Redesigning a minibinder against a MarR family transcriptional regulator

An arginine on a loop of the target, a bacterial MarR family transcriptional regulator, was the most distinctive residue of this site: acidic, aromatic and aliphatic side chains of a 73-residue minibinder all gathered around it. Every structure and binding effect described here was predicted, and none was measured.

Target sequence: MDVEQSRDARFGYVLKHAQYALRQAMDDRLEAVDLTTPQYAALTALEREDGLSNAEVARRCFVTPQTMHSIVTRLEEEGLLQRTPHPDHGRIQQLHLTDGGQARLDQGHEIVTEIEDGMTEEVTEEELEQAKSVLIRSTAALRET

Starting binder: GMTPSDLYDTLYEAAKRQGKTEDEIQLLIDNLEAIFLEHGQEAVDLLESLVRERGADALVEAMEAYIAYKESQ

The two are predicted to dock like this:
Amino acid sequence: MDVEQSRDARFGYVLKHAQYALRQAMDDRLEAVDLTTPQYAALTALEREDGLSNAEVARRCFVTPQTMHSIVTRLEEEGLLQRTPHPDHGRIQQLHLTDGGQARLDQGHEIVTEIEDGMTEEVTEEELEQAKSVLIRSTAALRET
Amino acid sequence: GMTPSDLYDTLYEAAKRQGKTEDEIQLLIDNLEAIFLEHGQEAVDLLESLVRERGADALVEAMEAYIAYKESQ
Repeated sequence: MDVEQSRDARFGYVLKHAQYALRQAMDDRLEAVDLTTPQYAALTALEREDGLSNAEVARRCFVTPQTMHSIVTRLEEEGLLQRTPHPDHGRIQQLHLTDGGQARLDQGHEIVTEIEDGMTEEVTEEELEQAKSVLIRSTAALRET
Repeated sequence: GMTPSDLYDTLYEAAKRQGKTEDEIQLLIDNLEAIFLEHGQEAVDLLESLVRERGADALVEAMEAYIAYKESQ
């Protein structure tokens, strides 16, 4: 643990620890607005791109279609999203945020913003922008093979 | 040749004939879409060949095996 947070630690281990800390904070805080972290992620994906299929949301959230199916079913039961048939692939369902889903997501965004503000309070804007650039470029490099 | 939509229809009709619920069928369809999103035309061609050689029930069986495999990961 301590070795993994030193300057000598592998980049991947440092990244893993940061992600894990963020995930734990989100799990703890999103409960106050009746969201799990995977539910927040799914709603966020649909806010960015309306009409995604279950498989497409699963891919963006790094979970299996089976796991996302359970999440989507629960969100639909709560009135936070709805389904329509895909216009080009009639067997594929498109997912949409409802007004209720957007309202719940907005509450989630406030919580995540507070978490991120706390996470970066001793980080300069320059450092933050550089870190984001490094992560974006690193991710792109791994997806290009 | 068969398109992704043709394969979704094939899977739906075969699974329906086997008595699967709409929910079960939708899960099979979602996983087939996930395969196409990850592997593209190569997966379409492979599964088209499977259907042509072994029929539509083989597609259902392949998808069930795929899901079971992914759940064991």

That arginine was Arg91. From binder helix 1, Asp9 and Glu13 formed salt bridges with it, while Tyr8 and Tyr12 lay against it. Binder helix 2 ran past the target's His69, Gln66 and Pro65 and along the stretch from Ser53 to Arg59, and helix 4 reached the target's Gln66. Each mutant was made from the baseline, meaning the best design so far, and compared with it. Mutations always refer to the binder.

Introducing Asp9Ser/Glu71Asp gave a decline in predicted binding. Ser9 lost the salt bridge to the target's Arg91 and found no lasting contact in its place. Asp71 formed a hydrogen bond to the target's Gln66, which the glutamate had only grazed, but this apparently did not make up for the lost charge pair.

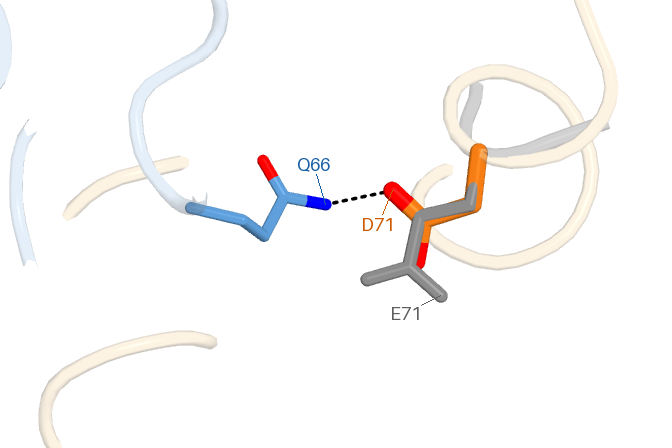
Glu71Asp is shown beside the target's Gln66, with the old side chain gray, the new one orange and the target blue. These views use one predicted model apiece and draw its polar contacts as dashes; the text follows the consensus of the predictions, so the two can differ.

The Tyr8Phe/Glu71Asp mutant showed poorer modelled binding. Phe8 stayed against the target's Arg91 and Ile92 but, lacking the hydroxyl, no longer met His89. Asp71 again hydrogen-bonded to the target's Gln66. Since both mutants so far carried Glu71Asp, that mutation may itself have been part of the cost.

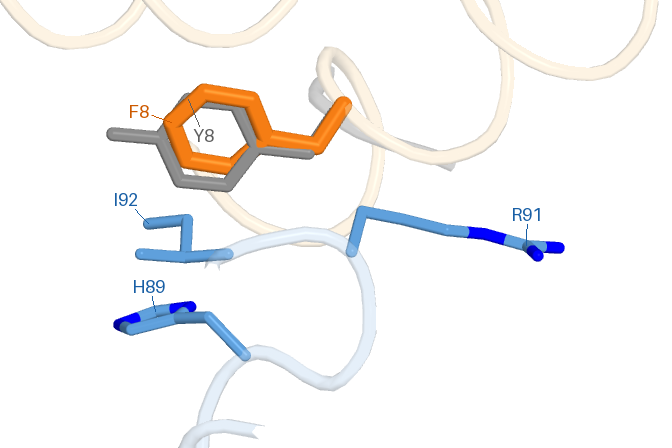
Tyr8Phe is shown with the target's His89, Arg91 and Ile92.

If tested, Tyr8Leu/Asp23Arg was expected to come out far behind the baseline. Leu8 also lost touch with the target's His89. Asp23 had hydrogen-bonded to the target's His69, whereas the long arginine only brushed His69 and Thr73. The binder's Gln26 also gave up its hydrogen bond to the backbone of target Arg91 and settled against His69. Losing these polar links plausibly contributed to the large drop.

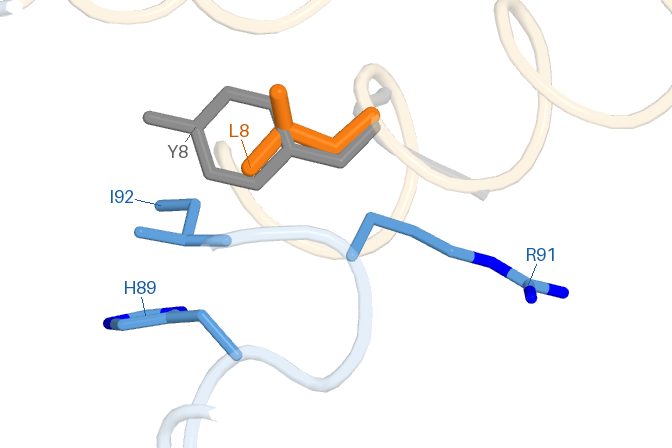
Tyr8Leu is shown with the target's His89, Arg91 and Ile92.

In the computations, Ser5Asp/Ala34Tyr was predicted to strengthen binding. Both original side chains were small and hardly reached the target. Asp5 now rested against the target's His89 and hydrogen-bonded to it, while Tyr34 spread over its Ala58, Arg59 and Pro65. The binder's Leu37 and Glu38 also came to lie on Arg59, although Leu37 lost a backbone hydrogen bond to it and Tyr8 lost contact with His89. Filling unused space probably helped, but the credit could not be divided between the mutations. Both entered the baseline.

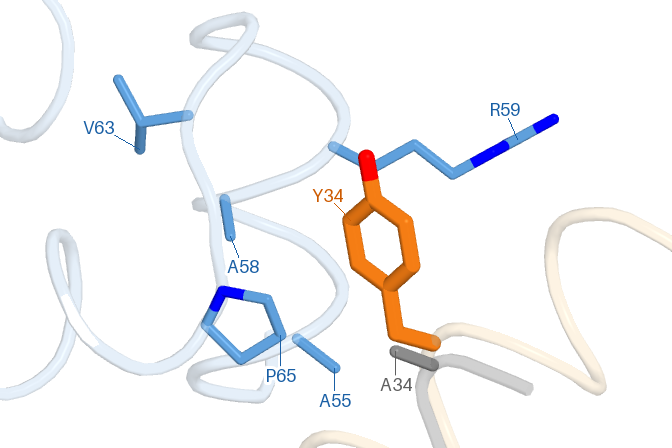
Ala34Tyr is shown with the target's Ala55, Ala58, Arg59, Val63 and Pro65.

For the binder carrying Asp30Ser/Asn31Ala, predicted association with the target was favored over the new baseline. Ser30 kept the aspartate's hydrogen bond and close contact with the target's Asn54, while Ala31 drew back from its Pro65. On helix 4, the binder's Glu71 gained a hydrogen bond to the target's Thr64 and contact with Gln66. Smaller, uncharged side chains may have been cheaper to strip of water, or may have let helix 4 settle closer. Both mutations were carried forward.

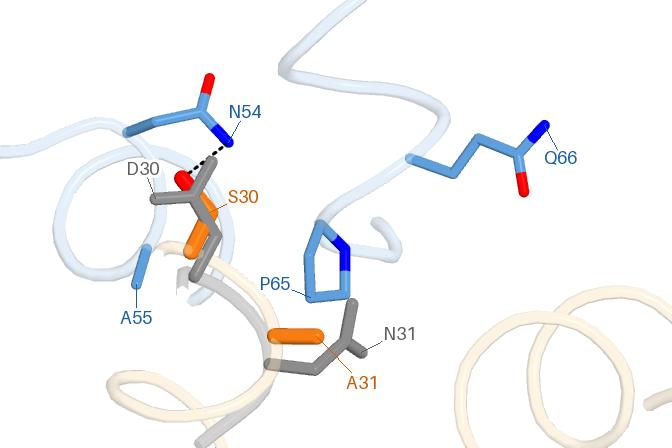
Asp30Ser/Asn31Ala is shown with the target's Asn54, Ala55, Pro65 and Gln66.

With Asp23Ile/Gln26Val, the binder was computed to be much looser than the baseline. Isoleucine could not replace the hydrogen bond from Asp23 to the target's His69 and scarcely met the ring. Val26 did lean on His69, where the glutamine had made only glancing contacts. The result suggested that nonpolar contact was a poor substitute for a polar partner at this histidine.

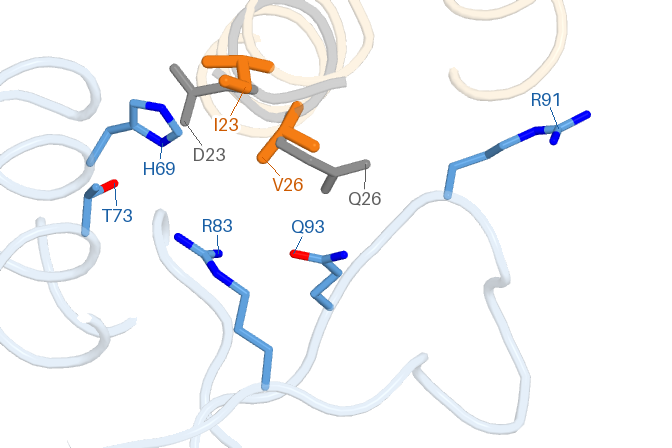
Asp23Ile/Gln26Val is shown with the target's His69, Thr73, Arg83, Arg91 and Gln93.

Introducing Glu33Asp/Leu37Ile brought a decline in predicted binding. Asp33 kept the hydrogen bond to the target's Ser53, added contact with Ile92 and no longer sat close to the like charge of Glu56. Ile37 met the same target residues as leucine had: Ala55, Glu56 and Arg59. These contacts looked harmless or even helpful, and did not explain the result.

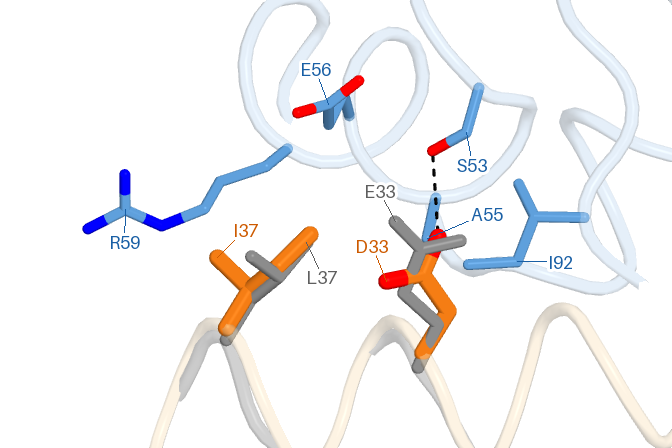
Glu33Asp/Leu37Ile is shown with the target's Ser53, Ala55, Glu56, Arg59 and Ile92.

The Tyr34Asp/Leu37Gln mutant showed weaker binding in the model. Asp34 made a salt bridge with the target's Arg59 and still met Pro65, but gave up the ring's contact with Ala55 and Ala58. Gln37 retained Arg59 while leaving the target's Ala55 and Glu56. Covering this alanine-lined surface seemed to be worth more than an added charge pair.

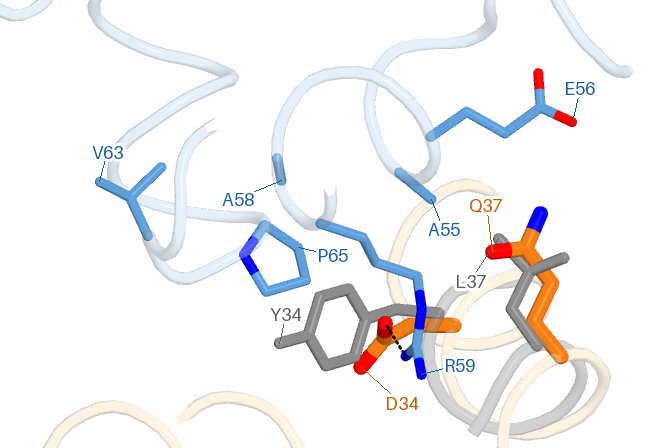
Tyr34Asp/Leu37Gln is shown with the target's Ala55, Glu56, Ala58, Arg59 and Pro65.

Put to the test, Asp5Ile/Glu38Leu would be expected to fall behind the baseline. Ile5 had no stable contact where aspartate had hydrogen-bonded to the target's His89. Glu38, which in this baseline formed a salt bridge with the target's Arg59, became a leucine that hardly reached it, and the binder's Leu37 slipped off Arg59 too. Either lost acid could have accounted for the decline.

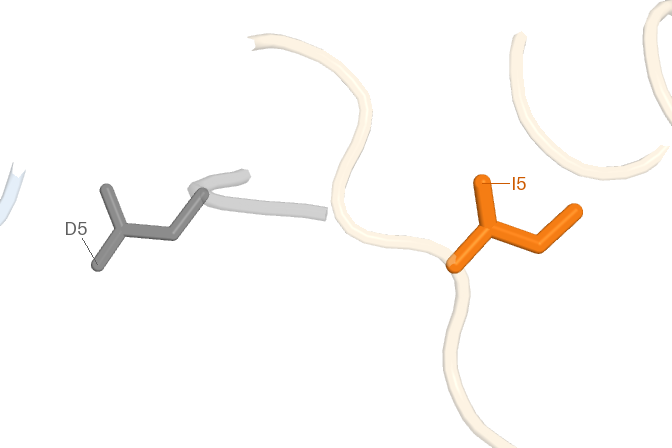
Asp5Ile is shown with the old binder laid onto the new pose and no target residue near enough to draw.

In the calculations, Tyr34Arg/Ile67Leu was predicted to weaken binding greatly. Arg34 hydrogen-bonded to the backbone of the target's Val63 and stayed on Pro65, but abandoned Ala55, Ala58 and Arg59. A positive charge near Arg59 was probably unwelcome as well. Leu67 only skimmed the target's Gln66, on which isoleucine had rested, so both positions lost close contact.

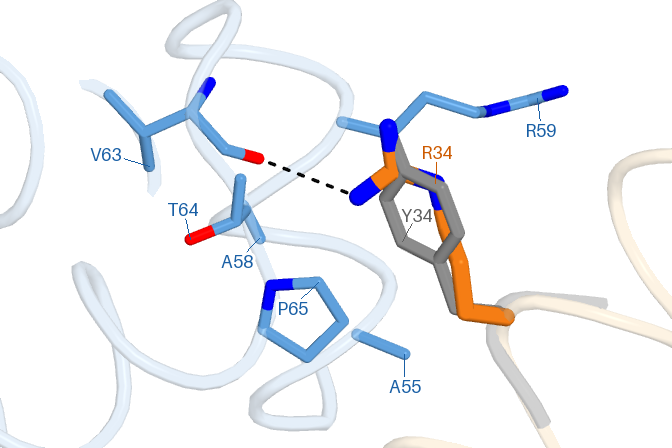
Tyr34Arg is shown with the target's Ala55, Ala58, Arg59, Val63 and Pro65.

For the binder carrying Glu33His/Leu37Phe, modelled association was strongly disfavored relative to the baseline. His33 preserved the hydrogen bond to the target's Ser53 and lay against Ala55, Glu56 and Ile92. Phe37 kept only the target's Arg59, losing Ala55 and Glu56. A rigid ring may have fitted poorly in the leucine's place, though the histidine could not be cleared of blame.

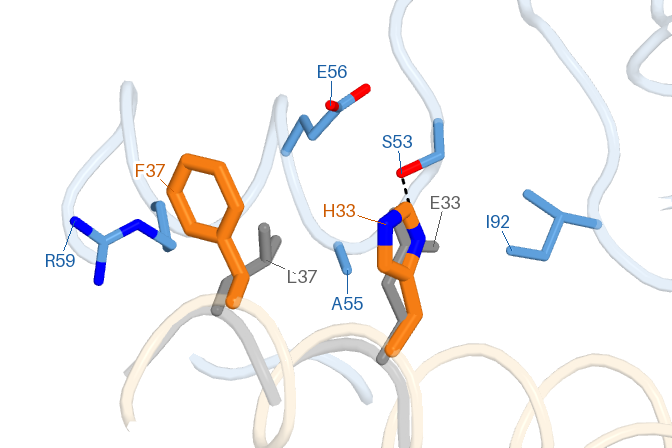
Glu33His/Leu37Phe is shown with the target's Ser53, Ala55, Glu56, Arg59 and Ile92.

Asp9Leu/Leu27Ile gave a binder predicted to be looser than the baseline. Leu9 could not form the salt bridge to the target's Arg91, and the bridge from the binder's Glu13 disappeared with it. Ile27 met the target's Gln66 and His69 just as leucine had, although the binder's Glu71 lost contact with Gln66. Leaving the arginine without its acidic partners seemed the likelier cause.

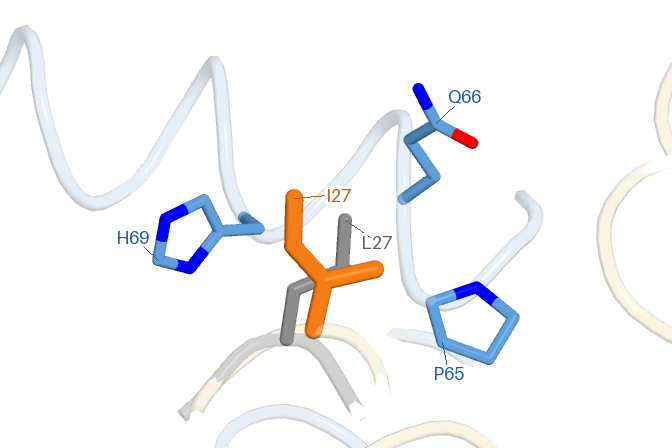
Leu27Ile is shown with the target's Pro65, Gln66 and His69.

Introducing Glu13Leu/Leu37Trp produced a steep decline in computed binding. Leu13 forfeited the salt bridge to the target's Arg91. The bulky Trp37 touched the target's Glu56 and Arg59 but not Ala55, and the neighboring binder residue Glu38 lost its bridge to Arg59. Charge pairing thus suffered at both target arginines, which may explain the size of the loss.

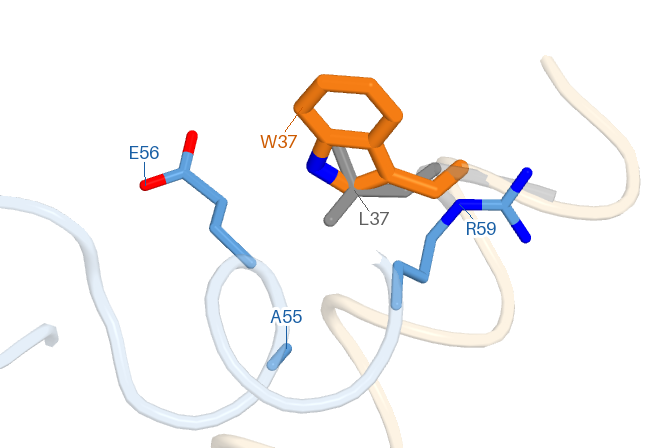
Leu37Trp is shown with the target's Ala55, Glu56 and Arg59.

The Glu38Asp/Ile67Ala mutant showed far poorer predicted binding. The shorter Asp38 still formed a salt bridge with the target's Arg59. Ala67, however, was almost out of reach of the target's Gln66, and the binder's Glu71 lost its hydrogen bond to the target's Thr64. Together with the earlier leucine at position 67, this suggested that isoleucine helped seat helix 4, although neither replacement was made alone.

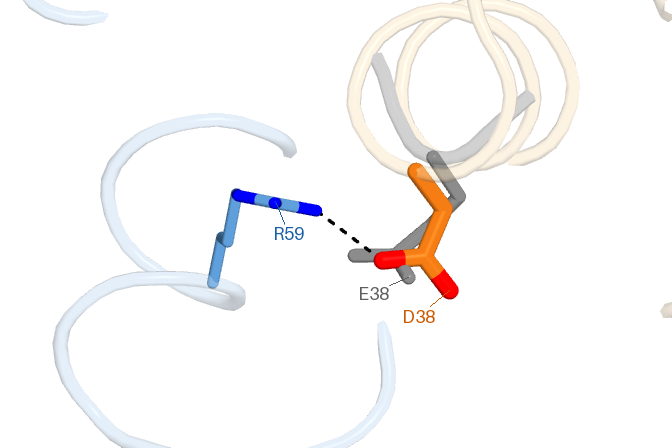
Glu38Asp is shown with the target's Arg59.

If tested, Asp23Glu/Glu33Phe was expected to trail the baseline by a wide margin. Glu23 kept the hydrogen bond to the target's His69 and also lay against its ring. Phe33 touched the target's Ser53, Ala55, Glu56 and Ile92 but could not hydrogen-bond to the serine. Covering that hydroxyl without offering it a partner may have been costly, though earlier mutants at position 33 had kept the bond and still lost ground.

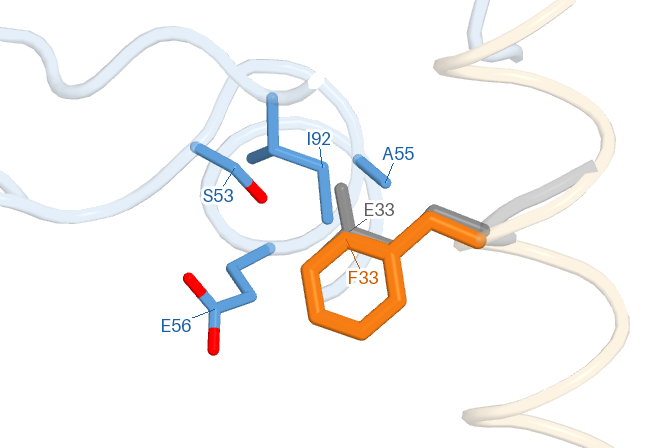
Glu33Phe is shown with the target's Ser53, Ala55, Glu56 and Ile92.

In the computations, Leu37Phe/Glu38Gln was predicted to weaken binding sharply. This time Phe37 retained the target's Ala55, Glu56 and Arg59, while the neutral Gln38 lost the salt bridge to Arg59 and made no persistent contact. The missing charge was the visible explanation. Yet every mutant with a ring at position 37 had fared very badly, so shape may also have mattered.

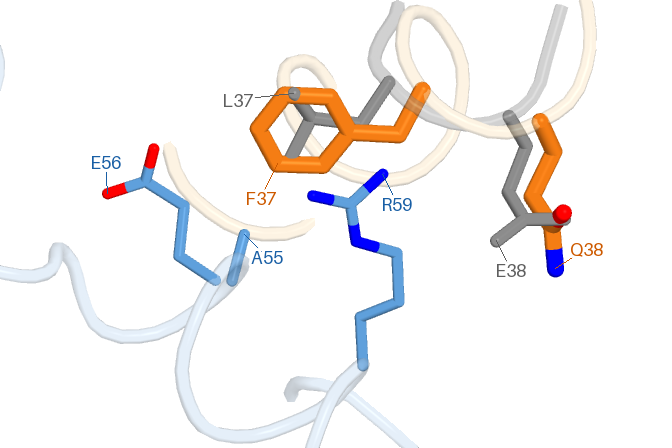
Leu37Phe/Glu38Gln is shown with the target's Ala55, Glu56 and Arg59.

The best design overall therefore carried Ser5Asp/Asp30Ser/Asn31Ala/Ala34Tyr. It was predicted to bind far better than the starting binder, and its interface was modelled with confidence.

Final binder: GMTPDDLYDTLYEAAKRQGKTEDEIQLLISALEYIFLEHGQEAVDLLESLVRERGADALVEAMEAYIAYKESQ

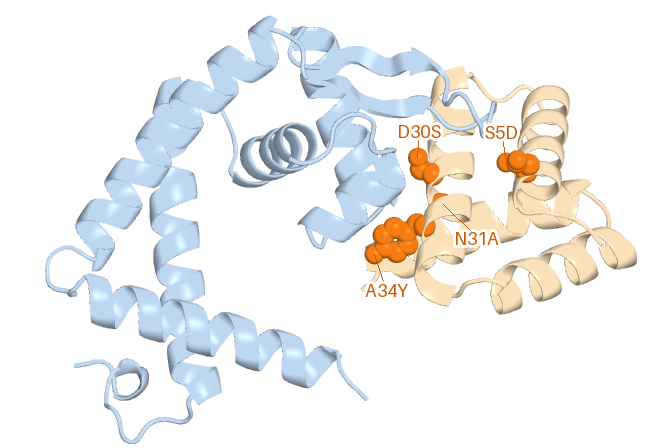
The whole final complex is shown with the target pale blue, the binder pale orange and the side chains that differ from the start as orange spheres.

Because mutations always came in pairs, preferences at single positions remained inferences. At the target's loop, the predictions favored a binder with acids at positions 9 and 13 to pair with Arg91, supported by its own Tyr8, Tyr12 and Ile29, and with Asp5 to meet the target's His89. Along binder helix 2, they favored Asp23 as a hydrogen-bond partner for the target's His69, leucine at 27, and small residues at 30 and 31, with Ser30 still bonding to the target's Asn54.

Further along, the preferred binder had Glu33 to reach the target's Ser53, Tyr34 and Leu37 to cover the surface around the target's Ala55, and Glu38 to pair with the target's Arg59. On helix 4, Ile67 and Glu71 held the target's Gln66 and Thr64. The predictions argued against replacing the interface acids with hydrophobic residues, putting a charge at 34 or an aromatic ring at 37, and trimming or reshaping Ile67. They favored adding contact where small side chains fell short of the target, while leaving the charge pairs at both of its arginines intact.